# A nanobody against the RGS12 PDZ domain

The nanobody covers a patch of the PDZ domain of human Regulator of G-protein signaling 12 where a short helix, with an exposed phenylalanine, lies beside an open strand edge and several charged side chains. CDR1 and CDR2 face the helix, while CDR3 runs along the strand. All structures and binding effects described here are computed, and none has been measured.

Target sequence: SVEVARGRAGYGFTLSGQAPCVLSCVMRGSPADFVGLRAGDQILAVNEINVKKASHEDVVKLIGKCSGVLHMVIAEG

Starting nanobody: QVQLVESGGGLVQAGGSLRLSCAASGSISSDSPMGWYRQAPGKQRELVAAIYGDGNTYYADSVKGRFTISRDNAKNTVYLQMNSLKPGDTAVYYCNLNQRGDGFLVSYWGQGTQVTVSS

Co-folded model of the target and the binder:
């Protein structure tokens, strides 16, 4: 998994879709950008919780609960 | 597939300097970012500094102006020059590389090197 630090403006990515959710935007210069995330990447797990079949809303909530380093398993889209 | 070997840690007096090295070997993409994280006892691991293949850098606010990340273009080696060290910099320092392989974004980590800053 990759580890994304929380910056002043958050982690620096947006999501679309579900089961699995896909990164829709990765902000240049953000923590997400620094770790190599790209738009189109699929989120398979967040903080060791499998989200392959989770709703968009549940994934957003799970990420929003995180106040520190975000751990994710990422597959190429 | 990728191995990371850190070196350069040790015991140093406050105000002193250390230089950490991380040699990466194996199948390495030139555009894969590399970075340094640290973890102090009882705390979460935090990003300290990162460097991209194009040379752009990132520093945590707590180390900005004191630490410098650099890389050797020919050796897939990243360095962390740590100046003006404080007791709060005491931690295990880990090298990280993130690279795409087999349909995933894969994170590789070194074994860690201890840095201890005494007052």
């Amino acid at each position: 998994s990759v580890e994304v630090a929380r910056g002043r403006a958050g982690y620096g990515f947006t999501l679309s879709g579900q089961a699995p959710c896909v990164l829709s935007c990765v902000m240049r210069g953000s923590p997400a950008d620094f770790v190599g995330l790209r738009a189109g990447d699929q989120i398979l797990a967040v903080n060791e919780i499998n989200v392959k079949k989770a709703s968009h809303e549940d994934v957003v909530k799970l990420i929003g609960k995180c106040s520190g380093v975000l751990h994710m398993v990422i597959a190429e889209g | 597939q990728v191995q990371l070997v850190e070196s350069g840690g040790g015991l140093v007096q406050a105000g002193g300097s250390l230089r950490l090295s991380c040699a990466a070997s194996g199948s390495i993409s030139s555009d894969s970012p590399m970075g340094w994280y640290r973890q102090a006892p009882g705390k979460q691991r935090e990003l300290v500094a990162a460097i991209y293949g194009d040379g752009n850098t990132y520093y945590a606010d707590s180390v900005k102006g004191r630490f410098t990340i650099s890389r050797d273009n020919a050796k897939n080696t990243v360095y962390l020059q740590m100046n003006s060290l404080k007791p709060g910099d005491t931690a295990v320092y880990y090298c990280n590389l993130n690279q795409r392989g087999d349909g995933f974004l894969v994170s590789y980590w070194g074994q860690g090197t201890q840095v201890t800053v005494s007052s």

Residues are numbered sequentially along each chain, without an antibody numbering scheme. Every edit is made in the nanobody, and each round is compared with the current lead, initially the starting design.

## The helix face and the strand edge

Round 1 combines Y58->L and L105->M. In CDR2, Y58 rests against target F34. In CDR3, L105 nestles among target V2, L37 and I74 and makes a backbone hydrogen bond with I74. The pair is predicted to diminish binding and is dropped. No reliable bound arrangement emerges, and either edit could be responsible.

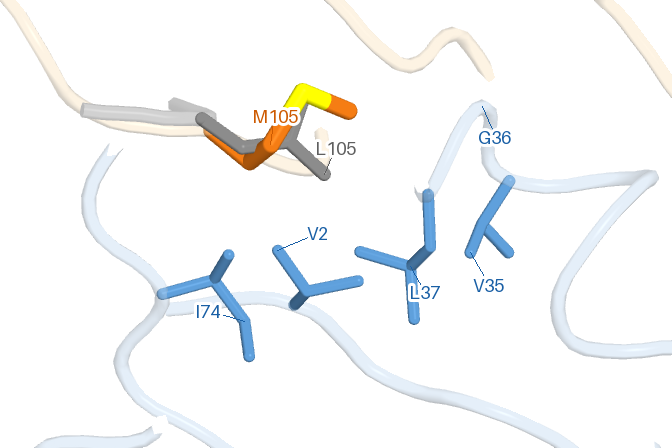
L105->M near target V2, L37 and I74, with the old side chain in gray, the new one in orange and target residues in blue. Dashes in these pictures mark polar contacts in a single prediction; only those that persist from model to model count as bonds in the text.

Round 2 tries N56->L at a CDR2 position with no consistent target contact. This is expected to enhance affinity, and the design becomes the current lead. L56 grazes target R28 and F34, while nanobody Y52 loses its hydrogen bond to the F34 backbone. Extra nonpolar surface beside the ring may help, though such light contact is only a partial explanation.

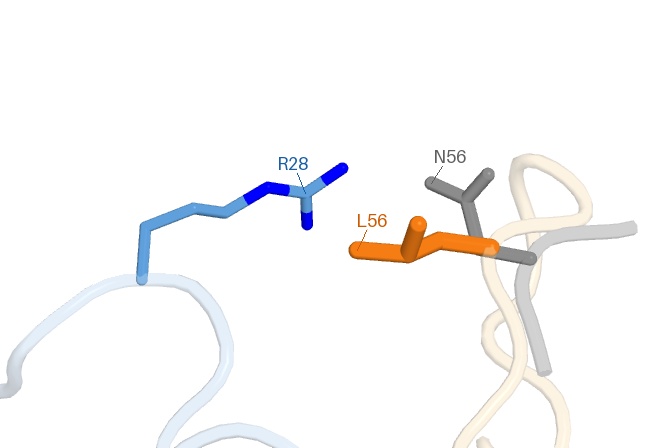
N56->L beside target R28.

## The charged patch under CDR3

Round 3 makes R100->W. The arginine forms a salt bridge with target D41, hydrogen-bonds to the G36 backbone, and lies against E76 and the like-charged R38. Predicted binding diminishes, so the arginine stays. Tryptophan covers target R38, D41, A75 and E76 but loses the salt bridge and hydrogen bond, suggesting that bulk cannot replace these polar interactions.

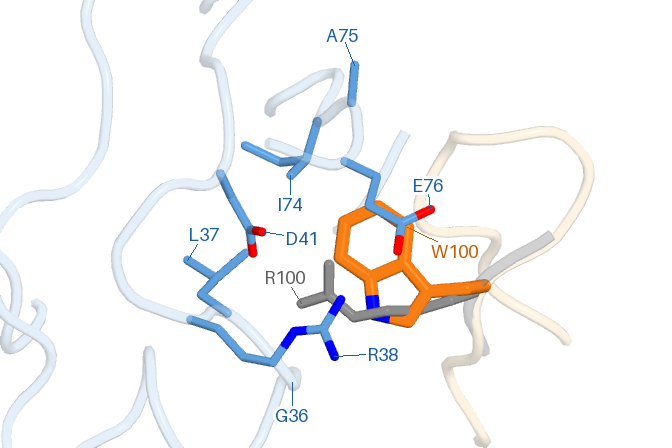
R100->W among target G36, R38, D41 and E76.

Round 4 replaces the same arginine, with its links to target G36 and D41, through R100->K. Expected affinity is greatly reduced, and the edit is discarded. The complex can no longer be modelled with confidence. Since lysine keeps the charge, the site probably also needs the reach and hydrogen-bonding geometry of arginine's guanidinium group.

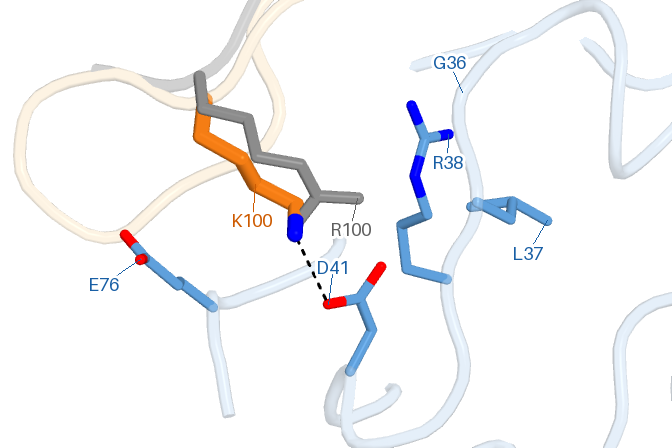
R100->K near target G36, R38, D41 and E76.

## Around the target's F34 and A75

In round 5, Y58->P replaces the tyrosine leaning on target F34. The edit is predicted to diminish binding and is not kept. Proline still meets F34, but nanobody Y37 loses a hydrogen bond to the target E3 backbone. Proline's rigidity and missing backbone NH may disturb how the nanobody sits.

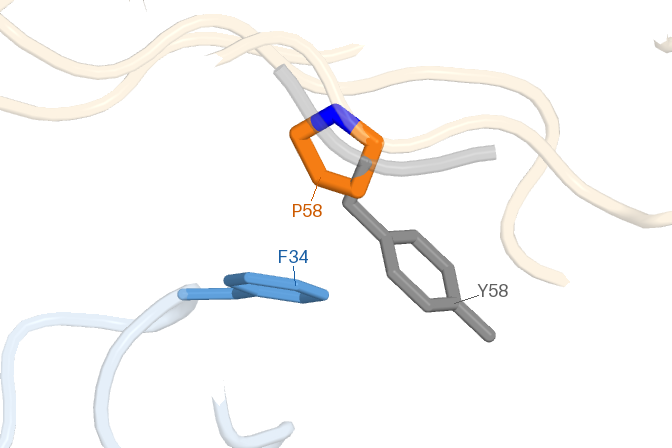
Y58->P next to target F34.

Round 6 tests F104->L, where the CDR3 ring lies across target L44, V73 and A75. Expected affinity is essentially unchanged, and the current lead keeps its phenylalanine. Leucine retains only the A75 contact, so the ring's wider coverage seems to add little.

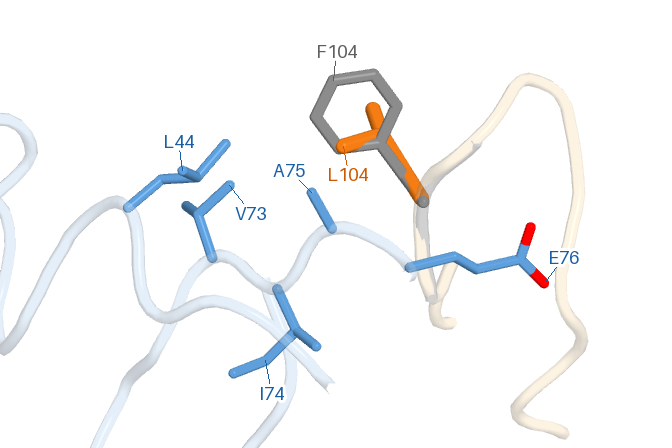
F104->L near target L44, V73 and A75.

## The CDR3 backbone and the end of the helix

Round 7 introduces G103->F at a glycine whose backbone hydrogen-bonds to that of target E76. Binding is predicted to diminish sharply, and the glycine stays. With no dependable model of the complex, the cause is uncertain. The loop may need glycine's small size or flexibility to meet the strand.

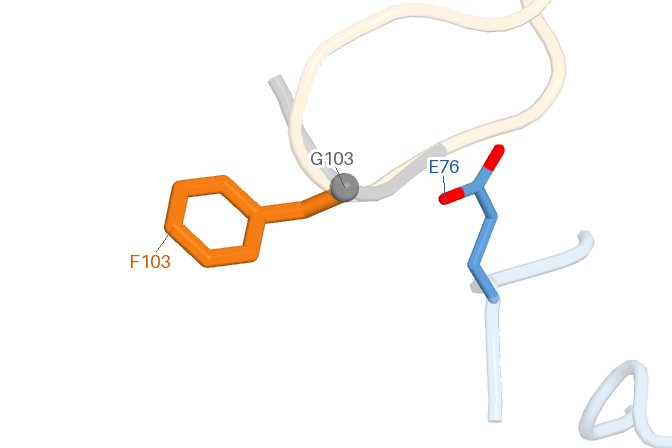
G103->F beside target E76.

Round 8 shortens a CDR3 side chain with N98->A. The asparagine touches target V35 and hydrogen-bonds to its backbone. A large reduction in affinity is expected, so this edit is also set aside. The bound position becomes uncertain, plausibly because alanine lacks the amide that anchors the loop at the end of the helix.

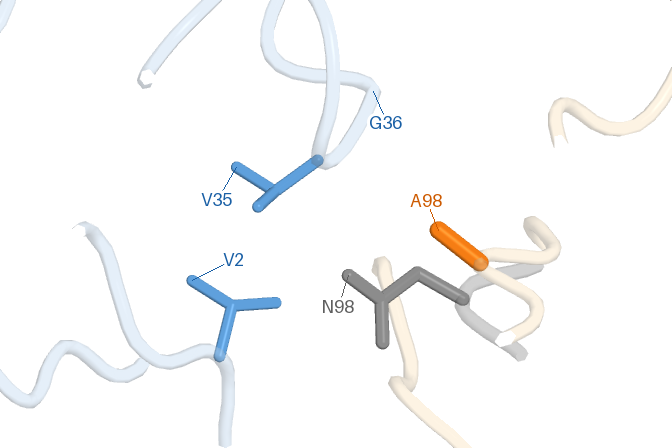
N98->A near target V2, V35 and G36.

## CDR2 at the start of the helix

Round 9 pairs T57->N with Y58->R. T57 only brushes target F34, while Y58 rests against it. Together they are predicted to boost binding, and both join L56 in the current lead. N57 remains marginal, but R58 contacts target P31 and F34 and hydrogen-bonds to the G29 backbone. Elsewhere, nanobody S107 trades its contact with target V2 for a hydrogen bond to the S1 backbone, and nanobody Y37 and D61 lose polar links to target E3 and R8. Arginine's long stem and polar tip plausibly suit this spot, although neither edit is tested alone.

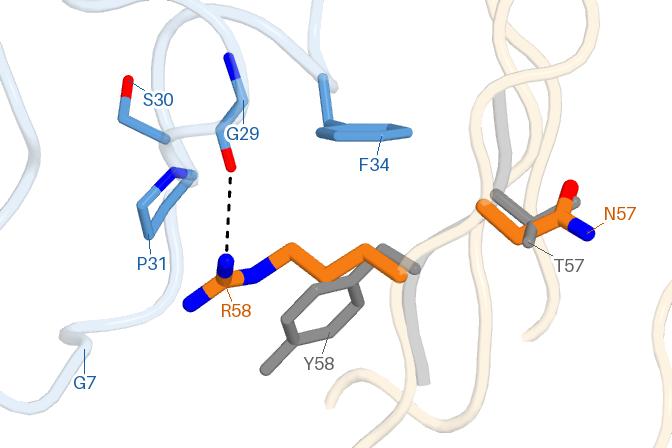
Y58->R and T57->N near target G29, P31 and F34.

Round 10 revisits both positions with N57->R and R58->I. N57 skims target F34, and R58 spans G29, P31 and F34. The combination is expected to reduce affinity severely and is abandoned. R57 finds no lasting partner, and I58 only grazes target G29. Contacts around the helix also rearrange, with nanobody P33 leaving target V35 and G36. Losing R58's reach could explain this, but the edit at 57 may contribute.

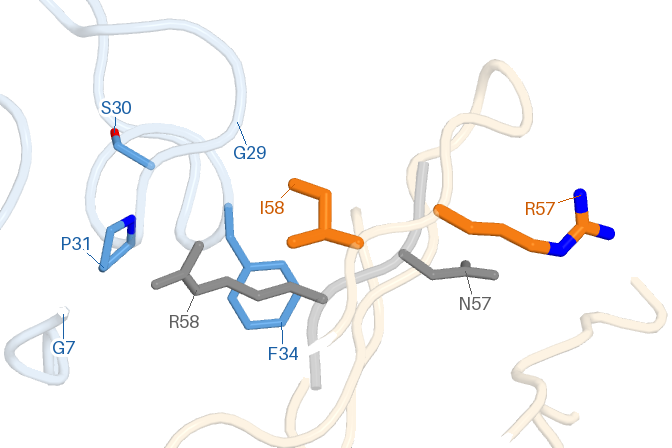
R58->I and N57->R near target G29, P31 and F34.

## Beside the target's E76 and F34

Round 11 makes G103->D at the glycine paired with the target E76 backbone. The prediction is for diminished binding, and G103 is retained. The backbone hydrogen bond survives, and nanobody D31 gains a salt bridge with target R38. Aspartate may be repelled by E76, but the phenylalanine result suggests a broader preference for having no side chain here.

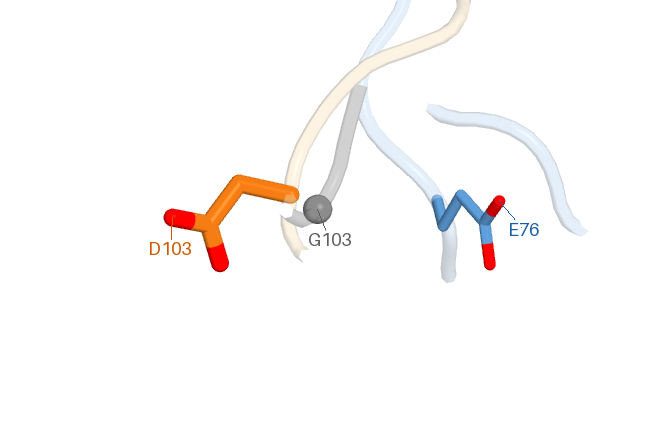
G103->D beside target E76.

Round 12 tries I51->L at a CDR2 residue in only faint contact with target F34. It is expected to reduce affinity, so isoleucine remains. Leucine touches F34 just as lightly, and nanobody D61 regains its salt bridge with target R8. These contacts do not explain the loss.

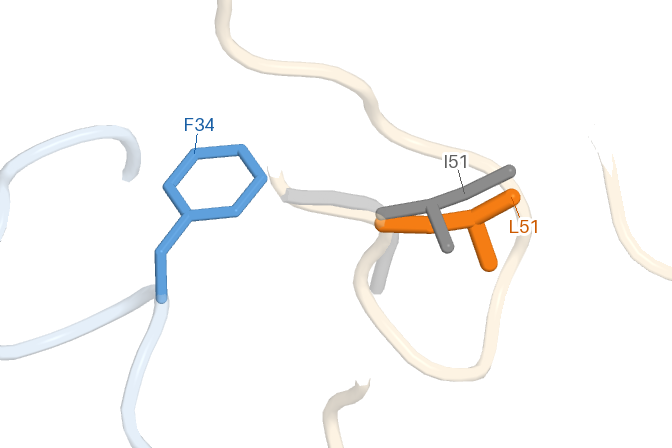
I51->L near target F34.

## The helix flank and the hydrophobic patch

Round 13 couples R58->Q with L105->Y. R58 engages target G29, P31 and F34, while L105 sits against V2, L37 and I74. Predicted binding diminishes steeply, and neither edit is carried forward. No trustworthy complex emerges. Glutamine may be too short or tyrosine too bulky, and the pairing cannot separate these possibilities.

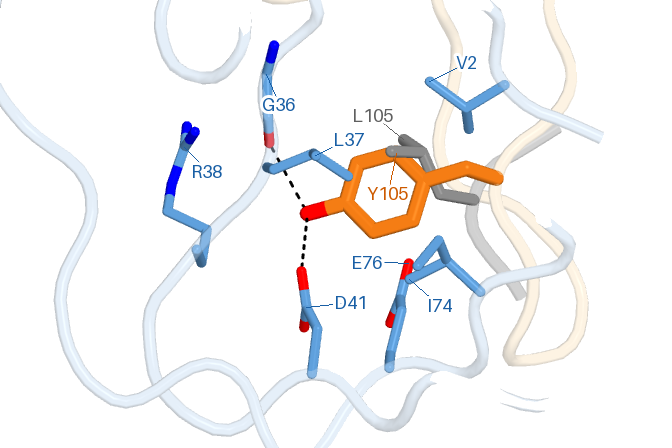
L105->Y near target V2, L37 and I74.

Round 14 applies Y52->R to a CDR2 tyrosine lying against target F34. This is predicted to boost binding greatly, and R52 enters the current lead. Arginine keeps the F34 contact and adds a salt bridge with target D33, while nanobody N98 settles against target V35. The new charge pair likely outweighs any repulsion from nearby target R28.

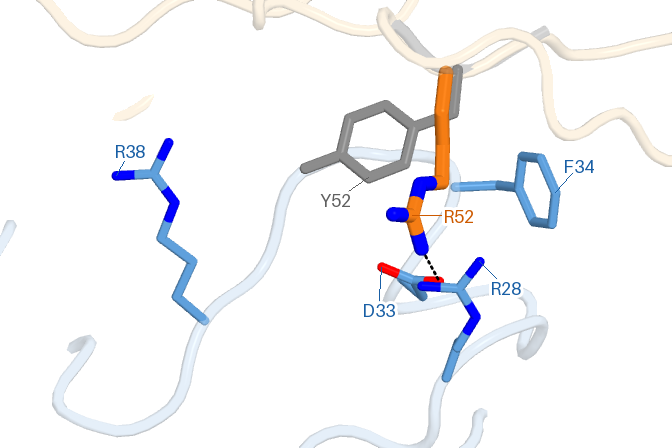
Y52->R among target R28, D33 and F34.

## CDR3 along the target's terminal strands

In round 15, F104->M replaces a ring that now contacts only target A75. Predicted binding holds about level, and the edit is not adopted. Methionine reaches target L44, I74 and A75, while nanobody N98 and S107 lose some of their contacts. As with leucine, the position appears to tolerate different hydrophobic shapes.

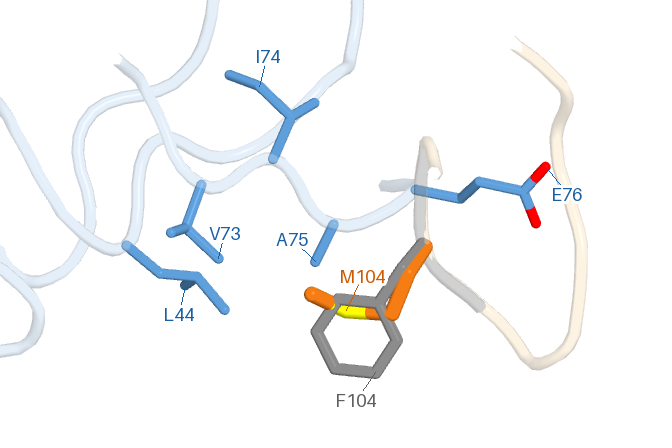
F104->M near target L44, I74 and A75.

Round 16 adds a methyl group through S107->T, where serine hydrogen-bonds to the target S1 backbone. Affinity is expected to be reduced, and serine is kept. Threonine preserves that bond, but nanobody N98 loses its hydrogen bond to target V35. The branched side chain may nudge CDR3 away from this anchor.

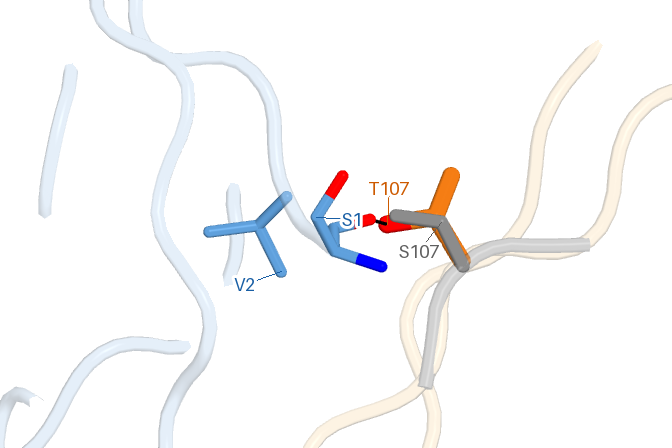
S107->T beside target S1 and V2.

## What this target wants from a binder

The best design overall comes from round 14 and carries Y52->R, N56->L, T57->N and Y58->R. Its interface is modelled with confidence, and it is predicted to bind far better than the starting nanobody.

Final nanobody: QVQLVESGGGLVQAGGSLRLSCAASGSISSDSPMGWYRQAPGKQRELVAAIRGDGLNRYADSVKGRFTISRDNAKNTVYLQMNSLKPGDTAVYYCNLNQRGDGFLVSYWGQGTQVTVSS

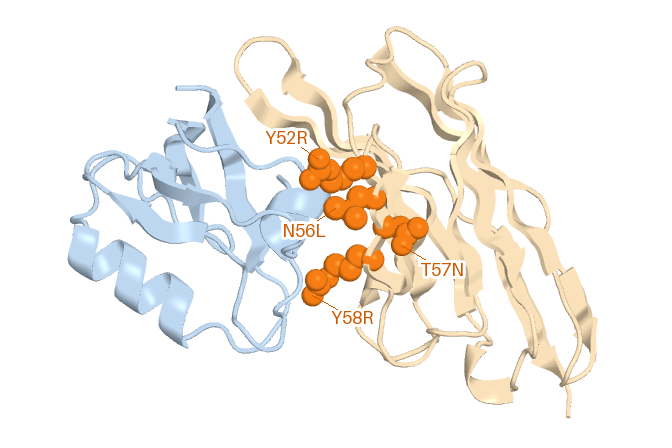
The final complex, with the target in pale blue, the nanobody in pale orange and the side chains that differ from the start as orange spheres.

At the helix, the predictions favor surrounding target F34 with nonpolar surface while satisfying the polar groups nearby. Nanobody P33, A50 and L56 supply that surface, as do the stems of R52 and R58. The tip of R52 pairs with target D33, and that of R58 reaches the G29 backbone, though R58's benefit is seen only together with N57. Nanobody D54 and R45 add salt bridges to target R28 and E3, respectively, but neither is tested by an edit.

In CDR3, the predictions favor asparagine at 98 for the target V35 backbone, arginine at 100 for target G36, D41 and E76, glycine at 103 against E76, and a small serine at 107. Leucine at 105 fits the target's hydrophobic V2, L37 and I74 patch, although its replacements appear only in paired edits. Position 104 accepts phenylalanine, leucine or methionine about equally.

The predictions argue against proline at 58, a side chain at 103, and removing the polar groups at 98 and 100. Even the conservative edits R100->K, I51->L and S107->T are expected to reduce affinity, so chemical similarity alone is a poor guide at this interface.